Designing a small helical binder for Glr1424

This site on Glr1424, a protein from Gloeobacter, poses a mixed chemical problem: a binder must cover greasy side chains spread over helices, strands and loops while also accommodating acidic groups. Every structure here is predicted, and every ranking is computed from those predictions rather than measured.

Target: MAGPFTADFAVEPLSSKQLGRLLADLRSELEILYGPRLVRSVLFGSYARGAAGSESDVDVLTVLTDPVDPMLEIERTGALVGRLLSEHGKLVGLLAVGKLLYDTGGWSLVENVREEGIEF

Starting binder: MSEAEEYLEKLKELYEILMEKLEEAAKEKGISEDRFETYREALKQEYKYQVKNFIWLVEYYKGKPPKKPFEFLAKGLKEFAEEAIEDIKNQ

Folding the sequences together gives this model.
Amino acid sequence: MAGPFTADFAVEPLSSKQLGRLLADLRSELEILYGPRLVRSVLFGSYARGAAGSESDVDVLTVLTDPVDPMLEIERTGALVGRLLSEHGKLVGLLAVGKLLYDTGGWSLVENVREEGIEF
Amino acid sequence: MSEAEEYLEKLKELYEILMEKLEEAAKEKGISEDRFETYREALKQEYKYQVKNFIWLVEYYKGKPPKKPFEFLAKGLKEFAEEAIEDIKNQ
């Protein structure tokens, strides 16, 4: 049984195969949680650039139908992030944005994700 | 030091206090060092998560004071630590 208080935390960066399993699990959970609200899920940050080190988190942008309140979505996804950490040994940083903000830009972070991110 | 940086320092101070409470609970219950290391790492990962969330929320709410994001995330960190301590006590 794996929970956060019994988990083995991964020391090495995830291999491509391990990352793929994590992202597949994450996508499945997001589809259950959000259903038709889920517009896309996008890997970004060091794993997307192929530059992950031992301390790198798995950074994911979740694009949802509007409106979006990111503090509410942090609360909604806390248990999911905890389960992924327990099961895969790496922290997933989830950022939720609305479709309008994602499509129209104005945030340098979101602009970088649209340009360099890997949709999954 | 910016206002956001001041709140990050407060979050770190809270984390350090919670880690001390976690260690106290572990010593009182007498759990092994290997078991405590798992709890310690879990709390560290939760702290990292809240710091990451704070940085993103400050940018998302650009132009607004970061107090509400701080209070929201600090509450989450406290609750996680309380859960870890309770789990130790039920060993």

The 91-residue binder meets the target through its second and third helices. Each candidate edits the incumbent, the best design so far, and replaces it only by ranking better. Edited residues always belong to the binder.

Problem. How does Glu41→Arg/Asn53→Ala/Glu59→His/Phe72→Tyr fare?

Solution. It ranks far worse. Tyr72 in helix 3 keeps target Met71 and Glu75 but loses Ile74, perhaps because its hydroxyl suits that greasy patch poorly. Binder Tyr61 also loses its hydrogen bond to target Asp69. No single edit can be blamed.

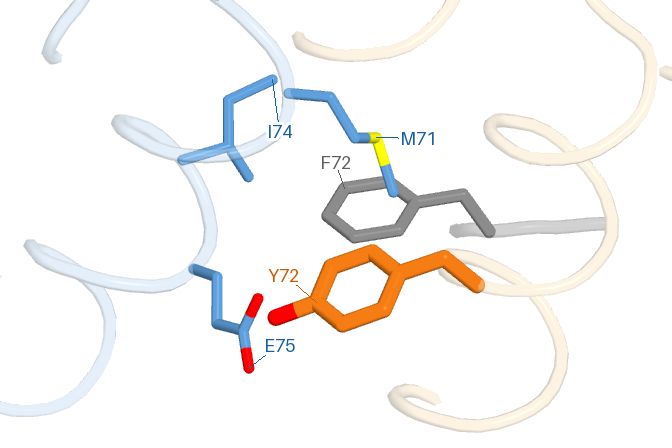
Phe72→Tyr beside target Met71, Ile74 and Glu75, with the old side chain gray, the new one orange and target residues blue. Only one of the repeated predictions is pictured each time, with dashes for its possible hydrogen bonds; only those that persist from model to model count as bonds in the text.

Problem. What comes of Tyr60→Ile/Phe80→Tyr?

Solution. The ranking holds about level. Ile60 in helix 2 gives up target Leu101 and a hydrogen bond to the Val68 backbone, but its hydrocarbon still covers Pro70 and Trp107. Tyr80 retains target Phe5 while losing Pro4.

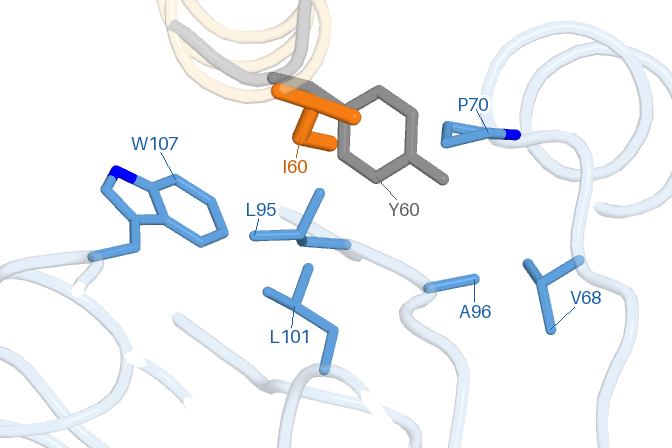
Tyr60→Ile with target Val68, Pro70, Leu101 and Trp107.

Problem. Where does Glu41→Lys/Tyr61→Phe rank?

Solution. About even with the incumbent. Lys41 lies against target Phe9 despite the reversed charge. Phe61 keeps target Pro70 but loses Met71 and, lacking a hydroxyl, the bond to Asp69, which appears dispensable.

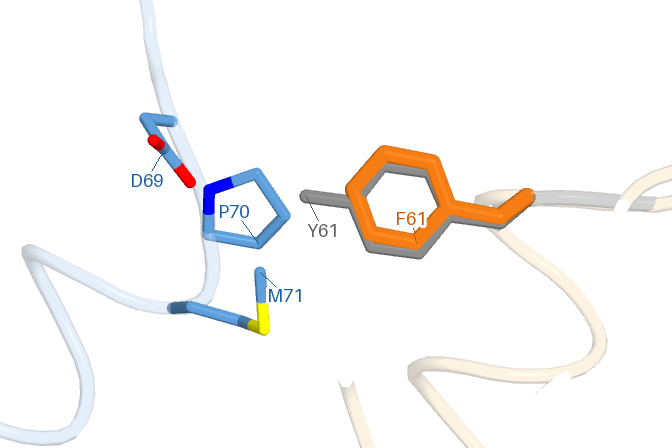
Tyr61→Phe with target Asp69, Pro70 and Met71.

Problem. What does Glu41→Met/Ala42→Ile/Asn53→Val/Glu59→Phe do?

Solution. The candidate ranks much worse. All four helix 2 replacements are hydrophobic and touch the target, with Ile42 extending from Phe5 to Thr6 and Phe9. Yet binder Tyr61 loses target Asp69 and Pro70, so the added bulk may disturb the fit.

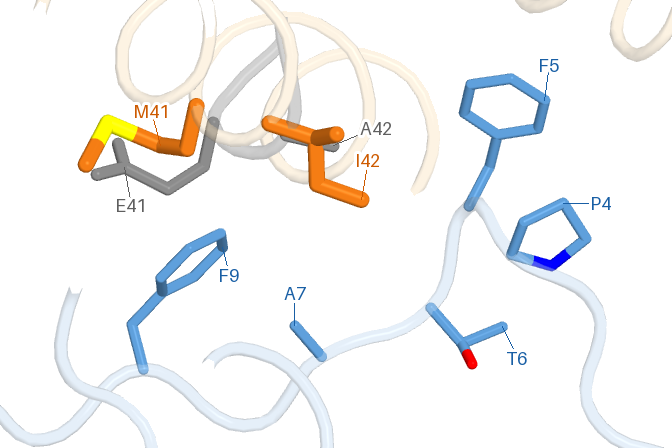
Ala42→Ile/Glu41→Met near target Phe5, Thr6 and Phe9.

Problem. How does Arg35→Ile/Leu73→Ala compare?

Solution. It ranks better and becomes the incumbent. Arg35 in helix 2 had a hydrogen bond to the target's Phe5 backbone, and Leu73 in helix 3 grazed target Ile74. Neither replacement holds a lasting contact, and binder Tyr60 and Tyr61 lose their hydrogen bonds. These losses do not explain the gain.

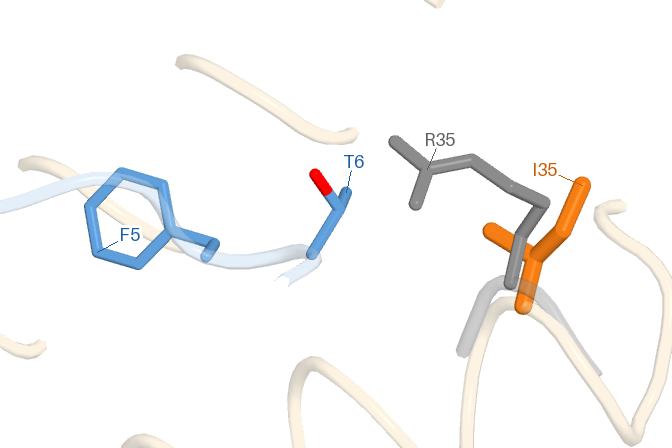
Arg35→Ile near target Phe5 and Thr6.

Problem. What follows from Lys48→Arg/Tyr49→Ile/Lys52→Met/Glu83→Asp?

Solution. A worse ranking. Arg48 keeps a salt bridge to target Asp57, but neutral Met52 cannot replace lysine's bridges to Asp57 and Asp59. The smaller Ile49 retains only target Leu91, losing Met1 and Val81. Lost charge pairing and thinner packing are both plausible causes.

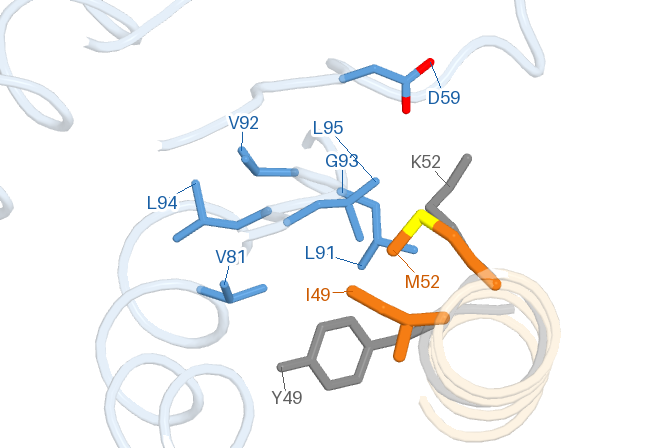
Lys52→Met/Tyr49→Ile with target Asp59, Val81, Leu91, Gly93 and Leu95.

Problem. What is the effect of Thr38→Asn/Pro69→Val?

Solution. The ranking hardly moves. Asn38 trades threonine's packing against target Thr6 for glancing contacts along that loop. Val69 in helix 3 supplies a small nonpolar surface to target Met71, as proline did.

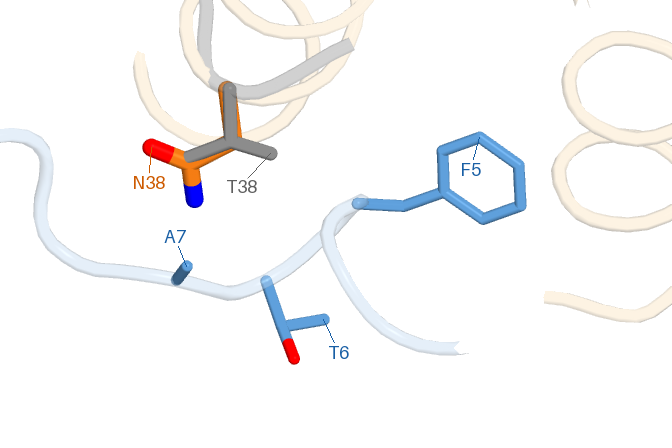
Thr38→Asn beside target Phe5, Thr6 and Ala7.

Problem. How does Gln45→Leu/Lys68→Ala perform?

Solution. It roughly ties with the incumbent. Leu45 meets target Phe9 and Leu85 just as glutamine did, suggesting that the amide is unnecessary. Position 68 only brushes target Met71 either way. Binder Tyr60 and Tyr61 regain their hydrogen bonds without evident benefit.

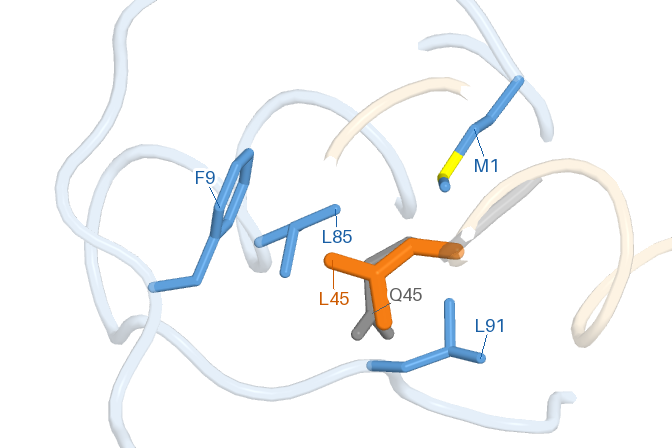
Gln45→Leu with target Phe9 and Leu85.

Problem. What happens with Glu46→Arg/Glu59→Asp/Tyr60→His/Pro69→Leu?

Solution. The ranking is far worse. Arg46 loses glutamate's packing and backbone hydrogen bond at target Met1, while the smaller, more polar His60 loses Leu101. Asp59 preserves the hydrogen bond to target Trp107, and Leu69 still meets Met71. The cause remains unresolved.

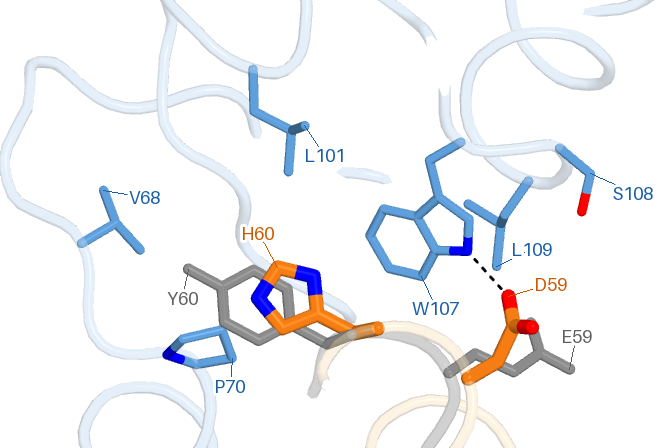
Tyr60→His/Glu59→Asp near target Pro70, Leu101 and Trp107.

Problem. Where does Tyr60→Glu/Phe72→Ile leave the design?

Solution. It ranks much worse. Glu60 loses target Leu101 and places a charge against nonpolar Pro70 and Trp107. Ile72 keeps only target Met71, losing Ile74 and Glu75. Either the cost of burying charge or the missing ring could account for the drop.

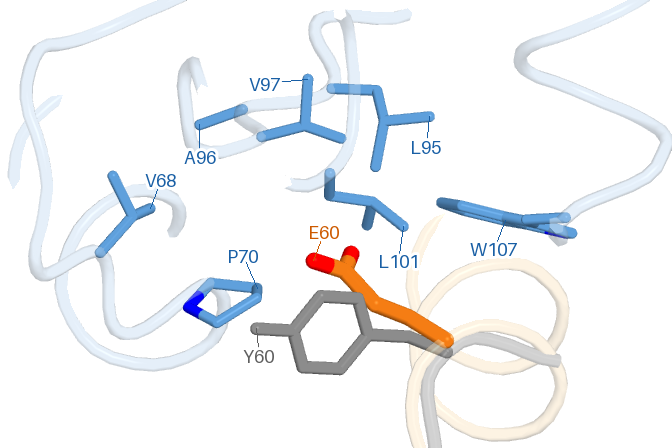
Tyr60→Glu with target Pro70, Leu101 and Trp107.

Problem. What results from Lys48→Leu/Lys52→Asn/Glu59→Asp/Tyr60→Thr?

Solution. This candidate ranks far worse. Its placement on the target is too uncertain to describe new contacts. Both lysines that paired with target Glu55, Asp57 and Asp59 are gone, as is the ring at position 60, so helix 2 may lose two anchors at once.

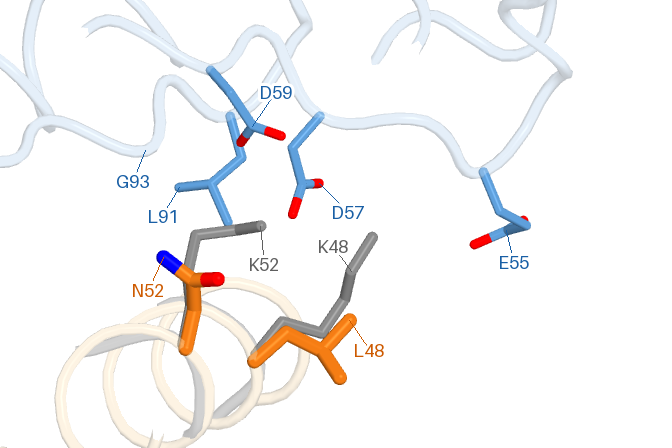
Lys52→Asn/Lys48→Leu, laid onto the earlier design's pose, near target Glu55, Asp57 and Asp59.

Problem. How does Glu9→Lys/Lys44→Arg/Pro65→Gly/Phe80→Gly fare?

Solution. It ranks better, and all four edits carry forward. Arg44 in helix 2 forms a salt bridge with target Glu55, which lysine only skimmed. Gly80 gives up target Phe5, while binder Thr38 regains it and Tyr61 bonds to target Asp69 again. Positions 9, in helix 1, and 65, in a loop, have no steady target contact. Arginine's longer reach may help, though no candidate isolates it.

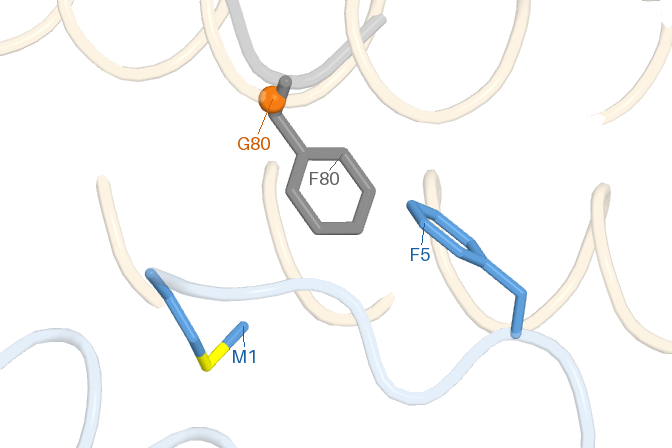
Phe80→Gly near target Met1 and Phe5.

Problem. What does Ile17→Glu/Ile55→Lys do?

Solution. It leaves the ranking much the same. These positions in helices 1 and 2 make no sustained target contact before or after, which probably explains their tolerance of charge.

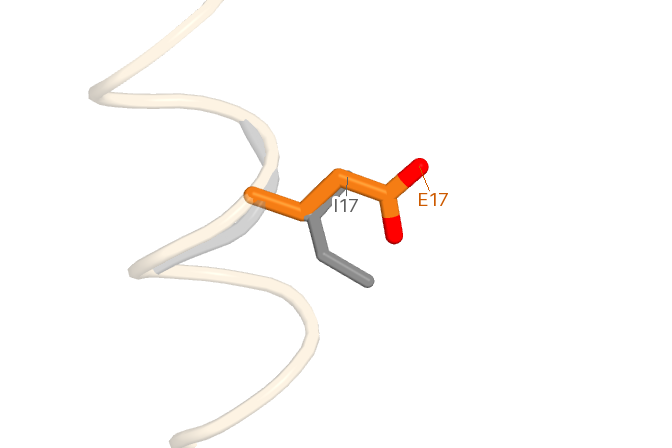
Ile17→Glu, with no target residue close enough to draw.

Problem. How does Glu23→Ile/Thr38→Asn compare?

Solution. The two designs rank about equally. Position 23 in helix 1 stays out of the interface. Asn38 again loosens contact with the target loop around Phe5, apparently at little cost.

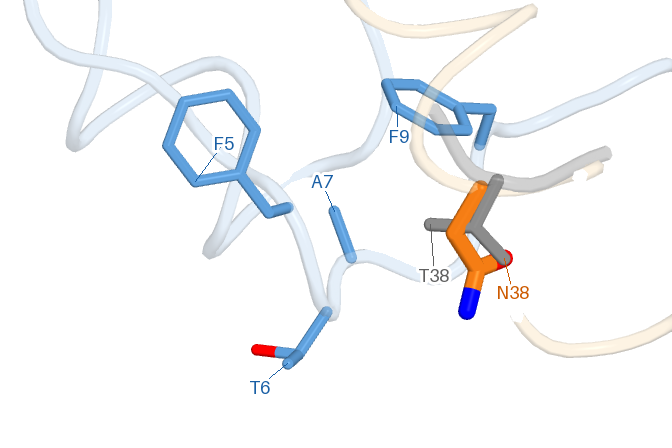
Thr38→Asn with target Phe5, Thr6, Ala7 and Phe9.

Problem. What comes of Tyr61→Phe/Ala84→Leu?

Solution. The ranking is essentially unchanged. Phe61 covers target Pro70 and Met71 without the Asp69 bond, again suggesting that the hydroxyl is optional. Leu84 in helix 3 meets target Phe5 as alanine did.

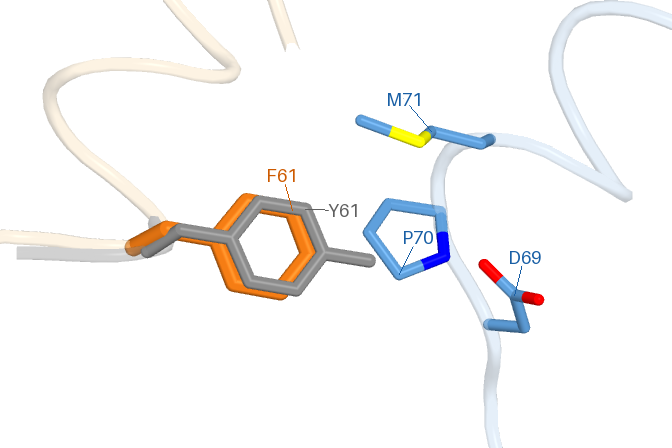
Tyr61→Phe beside target Asp69, Pro70 and Met71.

Problem. Where does Thr38→Val/Glu59→Asp/Tyr60→Phe/Phe72→Asp rank?

Solution. Far worse than the incumbent. Phe60 retains all of tyrosine's partners, Asp59 bonds to target Trp107, and Val38 keeps Phe5 but loses Thr6. Asp72 loses target Ile74 and Glu75 and brings negative charge to a largely greasy patch near that glutamate. It is a likely culprit, although every candidate with Asp59 also ranks far worse.

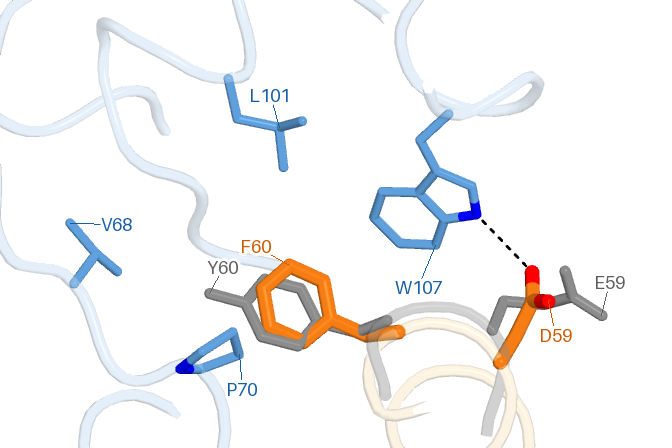
Tyr60→Phe/Glu59→Asp with target Pro70, Leu101 and Trp107.

The best design ranks better than the start, has a confidently predicted interface, and carries Glu9→Lys/Arg35→Ile/Lys44→Arg/Pro65→Gly/Leu73→Ala/Phe80→Gly.

Final binder: MSEAEEYLKKLKELYEILMEKLEEAAKEKGISEDIFETYREALRQEYKYQVKNFIWLVEYYKGKGPKKPFEFAAKGLKEGAEEAIEDIKNQ

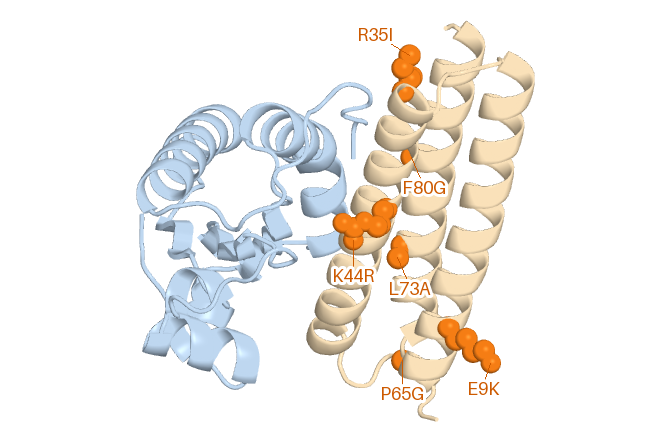
The final complex, with the target pale blue, the binder pale orange and side chains that differ from the start as orange spheres.

The predictions favor positive side chains at binder positions 44, 48 and 52, facing target Glu55, Asp57 and Asp59, beside a broad hydrophobic face. On that face, binder Tyr49 covers target Val81 and Leu91, and Phe72 covers Met71, Ile74 and Glu75. Binder Trp56, over target Phe44 and the Gly93 to Leu95 strand, and Leu57, against Pro70, Met71 and Ile74, are central but never edited. Position 60 appears to suit a large nonpolar surface, and 61 accepts either tyrosine or phenylalanine. The binder's rim near target Phe5 tolerates more variety.

The computed rankings argue against neutralizing Lys52, shrinking Tyr49, putting small polar or charged groups at 60, or replacing Asn53, Glu59 or Phe72. Each warning comes from combined edits, so the individual costs remain uncertain.